Recognition of an endonuclease/exonuclease/phosphatase family protein by a minibinder

A surface that mixes rings with charges poses a double problem: a binder must cover the nonpolar groups while leaving the charged ones either water or a partner. This site, on an endonuclease/exonuclease/phosphatase family protein from Alphaproteobacteria, placed phenylalanine, proline and tyrosine among aspartates and arginines.

The target sequence was: MRIATYNVEWFNNLFDDDGVLLDDDGWSGRWDVKRSEQIEALGIVFTALDADGIMIIEAPDENGRRATVPALEAFAKQMDLRARKAIAGFQNHTQQEIALLYDPDVMTPRHDPQGDQTGKKGSDDAPRFDGVFRWDLDIDSAPELIKFSKPPLELAIDTPGGNSFRMIGVHAKSKAPHGAKNPAEVTRIAIANRRKQLAQCIWLRQRVEGHLQQRDPLIVLGDFNDGPGLDEYEKLFGRSGVEIVLGTDDDDEALRMFDPNAREALQGRLCAQPSTARFFVTHENRYLSALLDYVMVSPDLRQRDPRWRIWHPFDDPGCYRIPELRDALLTASDHFPVSVDLDL

The starting 92-residue minibinder was: MKKIKVDIDSIKKIPIKNGINVSAYKSKVGGLDFEIVIQKQEKFKKYKGFAIITDGEKEQVEYFSSDLDIDSEEIIKENVSAFVEVFFLFNS

Structure prediction before any mutation:
């Protein structure tokens, strides 16, 4: 079985309000990319990826005029994908949803949110992701109230072969220091945003640990907007949010998640760094690379012969040597797919 | 072991769309075709890359990285030639 995560930048702008693809010469949300160009590139990438399930990050929005699932299913039908059905979770108020696009012949997912619902006061005991997490970062102050703007997508999945496993789709939004007036405000806002992001990762870790204690087969995947060595504020908190979710410091190996790209990034100060995203910085006339997208597996799934691939146009020779695929990866999004092949 | 001397002028640059911080080169040496991709890692002032090596039917991939600051095409081509020469030393 192949499972992937893919952040598709501005996927929402490729659809009208009726969920019809806008295959035209109009501008996409991507810089200097026409809608027809992005649609064709996505067709090439999804066809080459050929995954049984793809966690779509930045999926088309859900609101009173638009529907995520029909839009994704219309896209899959037009591209003739095996992964032709979609499932989403809790609605959010962003233009960016989390959804699984899947092959219904290979898997049967259901939205299965865990934890209790909360009121305004929240809970400190792994509440439902559409609720409020109460976390005390400082014993001398009131607990912080933490929300996901994009609640993680929790799925229970059954296969025809009689396997059962869980998926959690994650989109952690970067908390850039917007509205800062001077360098001191940049630092203060960045620290506050980083603290909130870490609390979200602690909440997610509580959920993950609950599944691992029950020995549930678990995949946690998506765009974490974070990674080892990503920013200087990581040193202030002693670890990244990705390390918290993985449980890298847990004494019990049965409570550790695994991603080999995250492990390589932690060890790789002397070696090449893996990356899943490539951002153009106009005023510096260069690209910045980052490892933001992960597929984490539970200990039992590590024994299913798992094989990771970052579908990177310049790090993966298989992508590079096919000019159409290489160019499509660059046109389709500023992120690249990450897949795992495993025996499920 | 084969000792092969690579003519730096035989190394040809490949144009890459959106290839800022990425350089690609091709060379034909000792009956093998080399396609070499180098990506500068700005944060670390390092480079990483790979070579696709073919004899027309069989393909081999070799990964590499270096702490060398690559700031000119001449230095890049010298590193590419050195990679090819070392490859023949250990894979003959």
């Amino acid at each position: 079985m192949r499972i992937a995560t893919y952040n598709v930048e501005w996927f929402n702008n490729l659809f009208d309000d009726d969920g019809v693809l806008l295959d035209d010469d109009g501008w996409s949300g991507r810089w200097d990319v026409k809608r027809s160009e992005q649609i064709e590139a996505l067709g090439i990438v999804f066809t080459a990826l050929d995954a049984d399930g793809i966690m779509i990050i930045e999926a088309p929005d859900e609101n009173g005029r638009r529907a995520t699932v029909p839009a994704l299913e219309a896209f899959a039908k037009q591209m003739d994908l095996r992964a032709r059905k979609a499932i989403a979770g809790f609605q959010n108020h962003t233009q960016q949803e989390i959804a699984l696009l899947y092959d219904p012949d290979v898997m049967t997912p259901r939205h299965d949110p865990q934890g209790d619902q909360t009121g305004k006061k929240g809970s400190d005991d792994a509440p439902r992701f559409d609720g409020v997490f109460r976390w005390d970062l400082d014993i001398d102050s009131a607990p912080e109230l933490i929300k996901f703007s994009k609640p993680p997508l929790e799925l229970a999945i059954d296969t025809p072969g009689g396997n059962s496993f869980r998926m959690i789709g994650v989109h952690a939004k970067s908390k850039a220091p917007h509205g800062a007036k001077n360098p001191a405000e940049v630092t203060r806002i960045a620290i506050a945003n980083r603290r909130k992001q870490l609390a979200q990762c602690i909440w997610l870790r509580q959920r993950v640990e609950g599944h691992l204690q029950q020995r549930d087969p678990l995949i946690v995947l998506g765009d974490f907007n974070d990674g080892p060595g990503l920013d200087e504020y990581e040193k202030l908190f002693g670890r990244s949010g990705v390390e918290i979710v993985l449980g890298t410091d847990d004494d019990d190996e049965a409570l550790r998640m695994f991603d080999p790209n995250a492990r390589e990034a932690l060890q790789g100060r002397l070696c090449a760094q893996p990356s899943t995203a490539r951002f153009f910085v106009t005023h510096e006339n260069r690209y910045l690379s980052a490892l933001l997208d992960y597929v984490m597996v539970s200990p039992d799934l590590r024994q299913r012969d798992p094989r990771w691939r970052i579908w990177h146009p310049f790090d993966d020779p298989g992508c590079y040597r096919i000019p159409e695929l290489r160019d499509a990866l660059l046109t389709a999004s500023d992120h690249f797919p990450v897949s795992v092949d495993l025996d499920l | 072991m084969k000792k092969i001397k690579v003519d730096i002028d035989s190394i040809k640059k490949i144009p890459i769309k959106n290839g800022i911080n990425v350089s690609a080169y091709k060379s034909k040496v000792g009956g093998l075709d080399f396609e070499i991709v180098i990506q500068k890692q700005e944060k670390f002032k390092k480079y990483k890359g790979f070579a696709i090596i073919t004899d027309g039917e069989k393909e081999q991939v070799e990964y590499f990285s270096s702490d060398l600051d690559i700031d000119s095409e001449e230095i890049i081509k010298e590193n590419v030639s050195a990679f090819v020469e070392v490859f023949f030393l250990f894979n003959s």

All structures and binding effects described here were computed, not measured. Residues numbered above 200 belong to the target, and the rest to the binder.

At the start, binder F50, on strand 3, lay against target D315, P317 and Y320, while neighboring K48 formed a salt bridge with D315. Binder loops reached target R278, R286 and Y287. Each design was made from the incumbent, the best binder up to that point, and compared with it.

Adding K43R+F44L to the binder was predicted to leave binding about the same. Loop residue 43 grazed target L230 as either lysine or arginine, and leucine kept little of the packing of F44 on Q273. The salt bridge from E42 to target R286 also lapsed, suggesting that it was dispensable here. The starting design remained the incumbent.

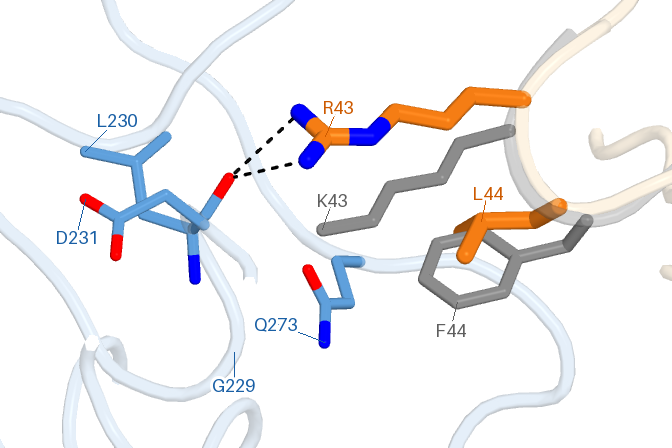
K43R+F44L near target L230 and Q273, with old side chains gray, new ones orange and target residues blue. Only one of the repeated predictions is pictured each time, with dashes for its possible hydrogen bonds; the discussion ignores those that don't recur across predictions.

The next design carried E42R+K48Q+F50W, and its computed affinity was lowered. Glutamine gave up the salt bridge to target D315, while R42 paired with E284 but brought positive charge close to R286. Tryptophan kept the packing partners of F50, although E35 lost its hold on Y320. Poorer charge matching may have contributed, and the design was dropped.

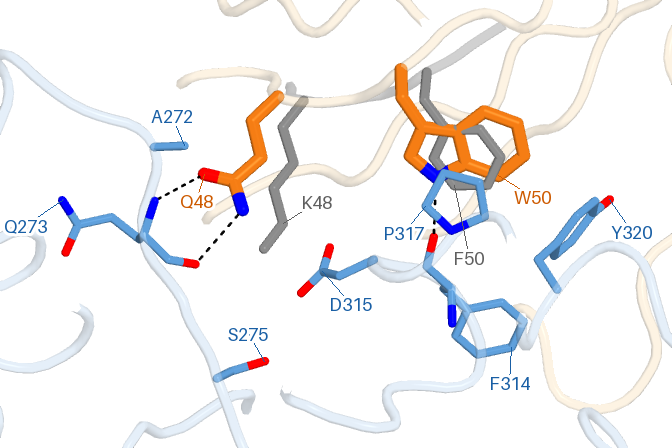
F50W+K48Q beside target Q273, D315, P317 and Y320.

With A24Y+V61L installed, the binder was predicted to be far inferior. On the binder's strands, A24 had just reached target Y320 and V61 had rested on P317. Larger side chains might have crowded these spots, but no reliable model of the complex emerged to show the cause.

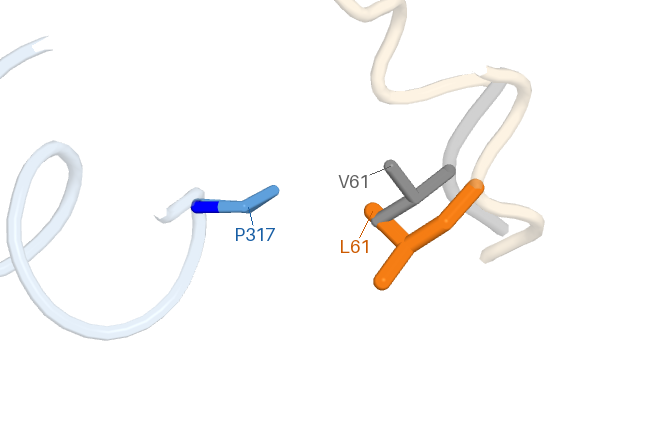
V61L beside target P317.

For V22I+E42N+K48T+F50I, binding was expected to be far weaker than the incumbent's. I22 still met target F314, but N42 and T48 forfeited the salt bridges to R286 and D315. Isoleucine at 50 no longer reached Y320, and new packing there by I52 apparently did not compensate.

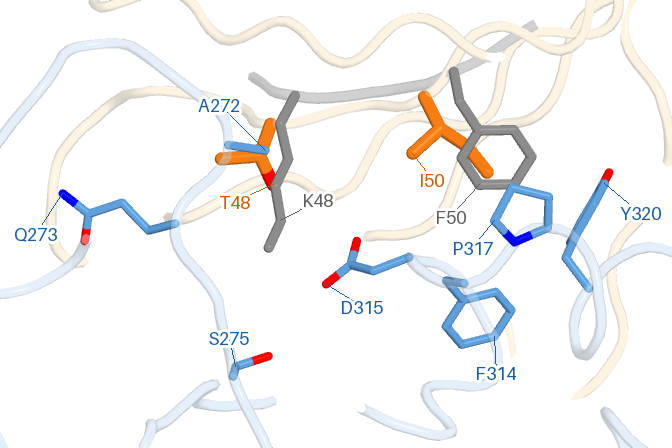
F50I+K48T among target A272, D315, P317 and Y320.

The E35D+E42K+F50Y variant bound far less strongly in the calculation. It shortened the hydrogen-bond partner of target Y320, reversed the charge facing R286 and added a hydroxyl to the ring against P317. Any of these could have been costly; without a dependable pose, the reason stayed open.

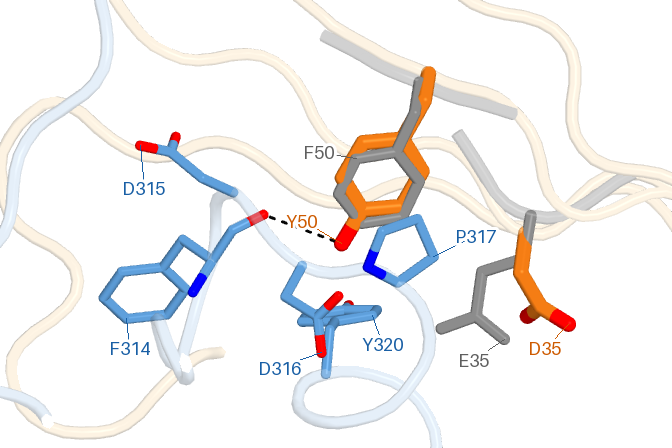
F50Y+E35D near target D315, P317 and Y320.

When the binder underwent I16L+E78K, its complex was predicted to form more readily. Loop residue 16 exchanged packing on target F314 for glancing contact with F314, Y320 and R326, and K43 gained a hydrogen bond to the L230 backbone. Helix residue 78 had no lasting target contact before or after. The contacts did not clearly explain the gain, but this design became the incumbent.

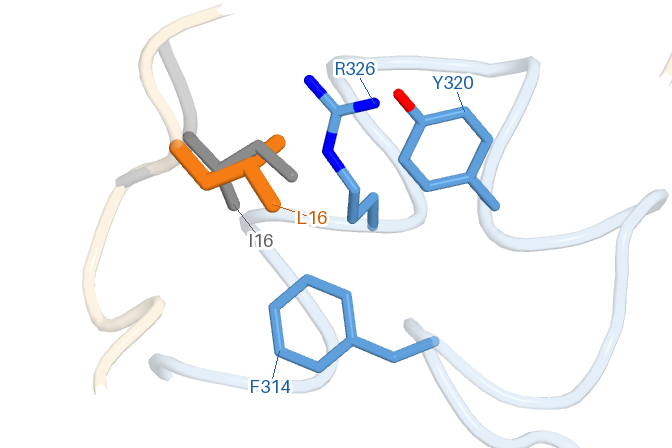
I16L near target F314, Y320 and R326.

Adding G19S+I20E+K43R+L68S, all in loops, tightened the predicted binding. Serine packed against target F314 where glycine had only brushed it, and R43 traded the L230 hydrogen bond for packing on L288. E20 preserved the backbone hydrogen bond to R278 and the contact with Y287; its charge may have suited the nearby arginines, though no salt bridge appeared. Residue 68 stayed off the interface. All four were carried forward, their separate shares unknown.

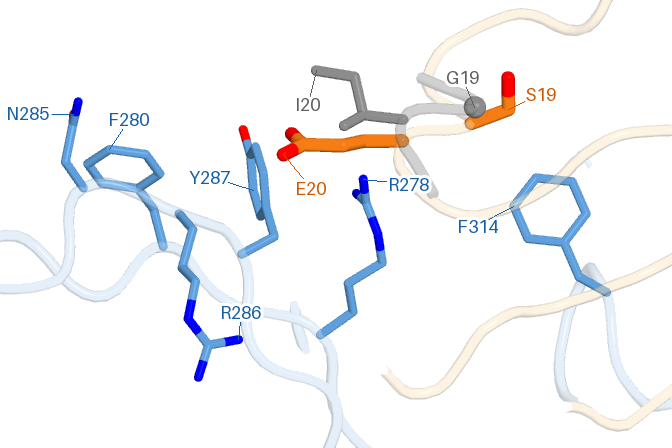
I20E+G19S beside target R278, R286, Y287 and F314.

Next came L16I+S19G+E20I+R43K, which lowered the computed affinity. Restoring these starting residues removed the packing of residue 19 on target F314 and of residue 43 on L288. The backbone bond to R278 also went, although I20 had made it in the starting design. Since S68 and K78 remained, the incumbent's four loop residues evidently helped as a group, and they were kept.

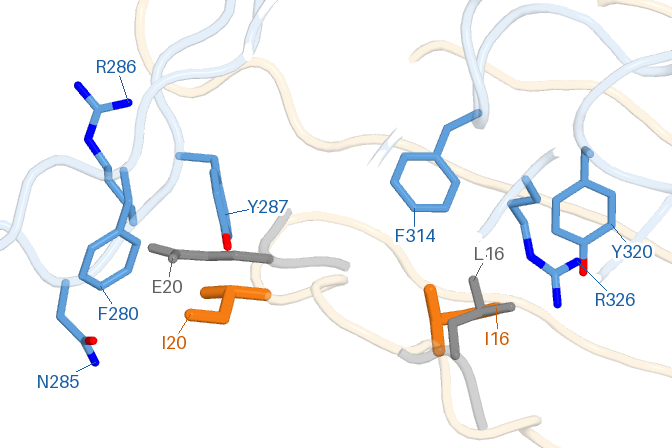
E20I+L16I near target Y287, F314 and Y320.

With N18L+F50V+D67Y in place, the modelled binder proved far inferior. Loop residues 18 and 67 kept their respective target partners, L330 and L270. Valine, however, only skimmed D315 and P317 and missed Y320, and the binder shifted on the target. The small side chain probably could not fill the space left by the ring.

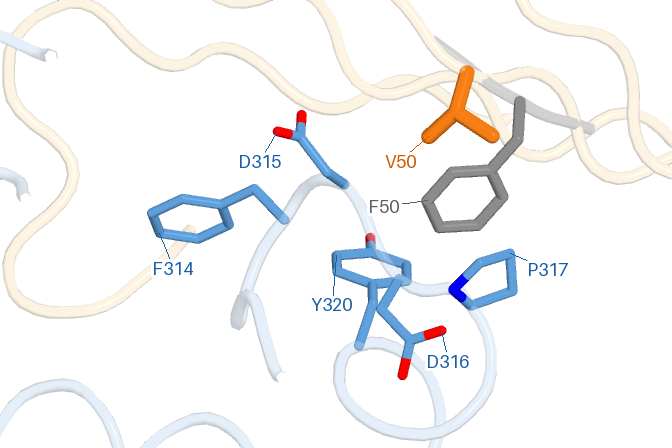
F50V against target F314, D315, P317 and Y320.

For I14V+R43W+F44W, binding was expected to be on par with the incumbent's. Residue 14 remained at the fringe of target Y320. W43 gave up packing on L288, and W44 found no steady partner. These large loop rings apparently buried little useful surface, and the incumbent stood.

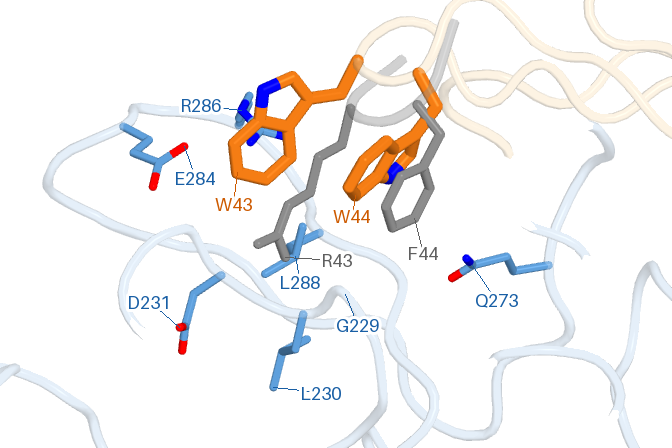
R43W+F44W near target G229, R286 and L288.

The Q39V+R43Y+Y47F variant was computed to bind about as strongly as the incumbent. On strand 2, residue 39 exchanged a hydrogen bond to target D315 for packing on F314, possibly an even trade. Y43 left L288 for faint contact with G229 and L230, while residue 47 still only grazed A272. None was retained.

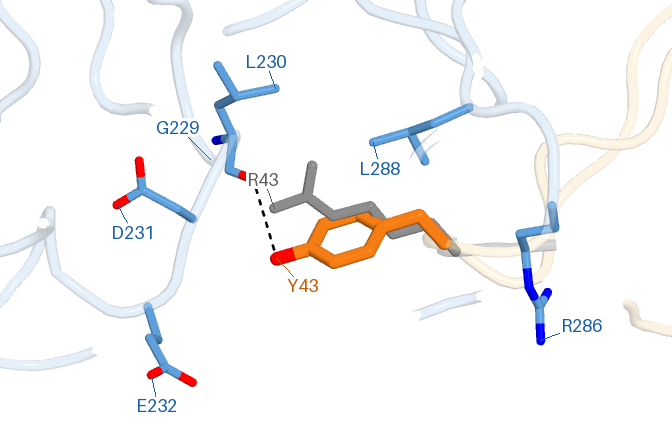
R43Y near target G229, L230 and L288.

When the binder underwent I14Y+F50M, the complex was predicted to form less readily. Residue 14 lost its slight contact with target Y320. Methionine reached all the partners of F50, but Q41 and K46 lost contacts around C271 and A272. A flexible chain may have seated the binder less well than a flat ring, although the two replacements were not separated.

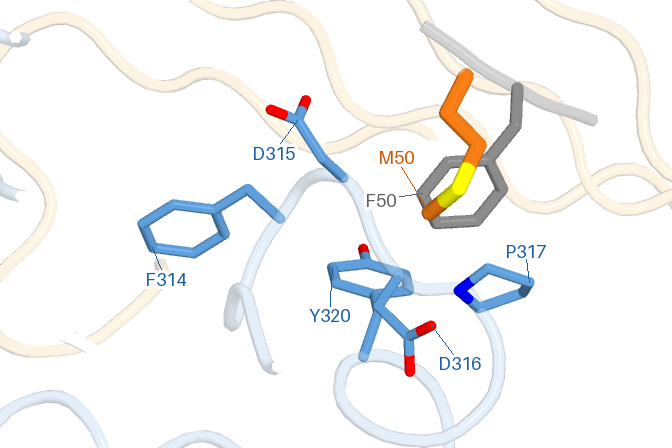
F50M against target D315, D316, P317 and Y320.

Adding I11L+N21G+S27V made the predicted binding tighter. None of the new residues touched the target steadily, and of the old ones only N21 had brushed it, at Y287. Elsewhere, E42 regained its salt bridge to R286 and I52 met P317, while K46 lost contacts. The benefit was presumably indirect, perhaps through the backbone freedom of glycine or packing within the binder. This design became the incumbent.

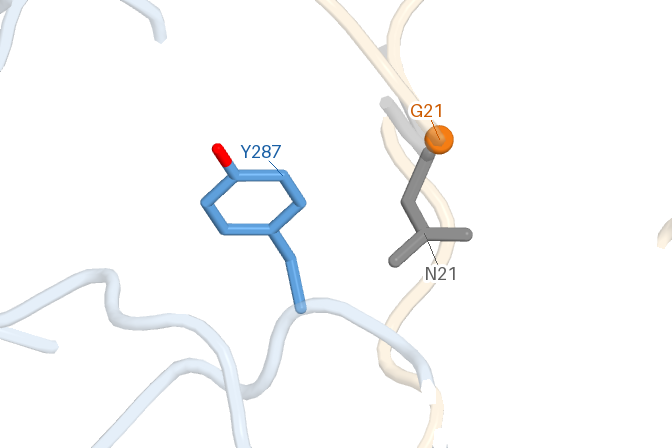
N21G beside target Y287.

In the case of E20W+E35R+E42H+S66A, computed affinity was lowered. W20 kept the contacts of glutamate, and residue 66 stayed clear of the target. On strand 2, however, R35 lost both the hydrogen bond and the packing with target Y320, and H42 touched R286 without a salt bridge. Removing three acids from the binder plausibly suited this arginine-rich site poorly.

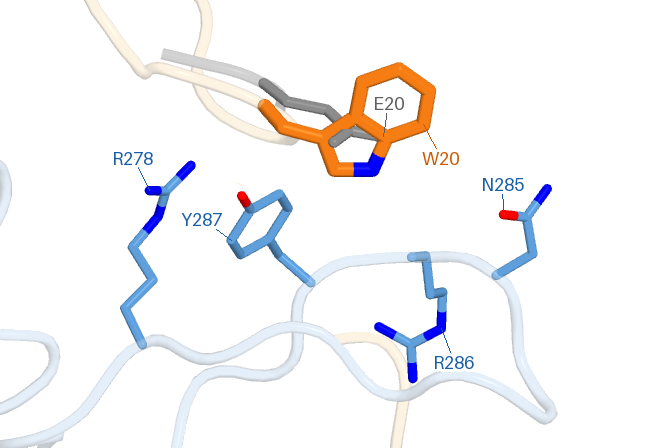
E20W near target R278, R286 and Y287.

With E20P+F44E+I75Q installed, the binder was predicted to be inferior. Proline retained the backbone bond to target R278 but lost Y287, and E44 scarcely reached Q273, where phenylalanine had packed. L16 also left Y320. Thinner loop packing may have been responsible, though helix residue 75, outside the interface, could have affected the fold.

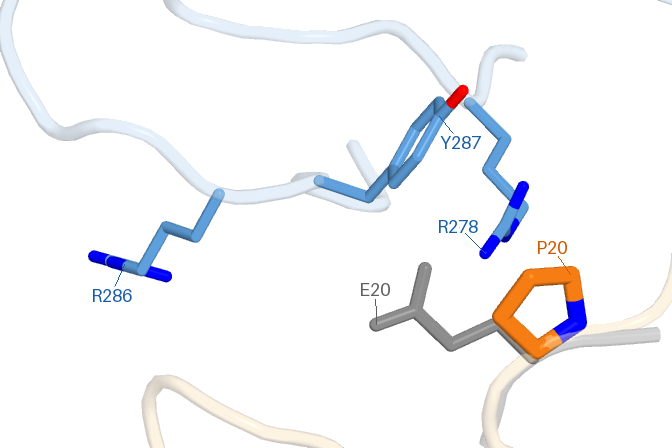
E20P near target R278, R286 and Y287.

The best design overall therefore carried I11L+I16L+G19S+I20E+N21G+S27V+K43R+L68S+E78K. It was predicted to bind far better than the start, with a confidently modelled interface.

Its sequence was: MKKIKVDIDSLKKIPLKNSEGVSAYKVKVGGLDFEIVIQKQERFKKYKGFAIITDGEKEQVEYFSSDSDIDSEEIIKKNVSAFVEVFFLFNS

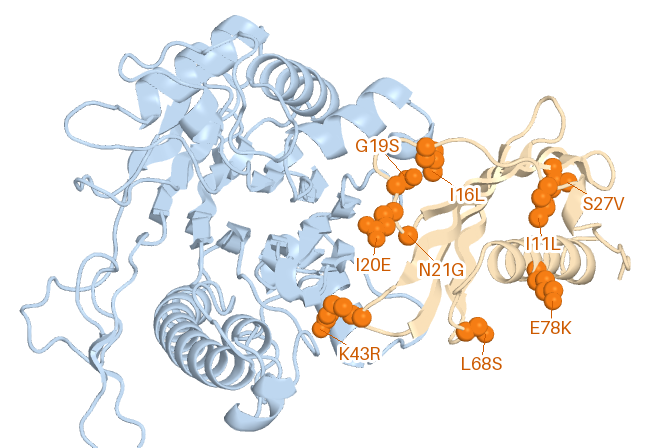
The final complex, with the target pale blue, the binder pale orange and side chains that differ from the start as orange spheres.

The predictions favored an unchanged center on the binder's strands: phenylalanine at 50 against target D315, P317 and Y320, lysine at 48 paired with D315, and glutamate at 35 bonded to Y320. Around them, V22, V37, I52, V61 and Y63 covered the target's rings, and E59 paired with R321. Every design that replaced residue 35, 48 or 50, or the glutamate at 42 facing R286, fared worse, though always with other replacements present. Short branched side chains at 50, lost or reversed charges, and added bulk at 24 and 61 together were the main changes to avoid.

Predicted gains came from combinations in the loops and away from the interface. These favored leucine at 16, serine at 19, glutamate at 20 and glycine at 21, in a loop whose backbone bonded to target R278. Positions 39, 43 and 44 tolerated some variety, but designs with larger rings at 43 and 44 gained nothing in computed affinity.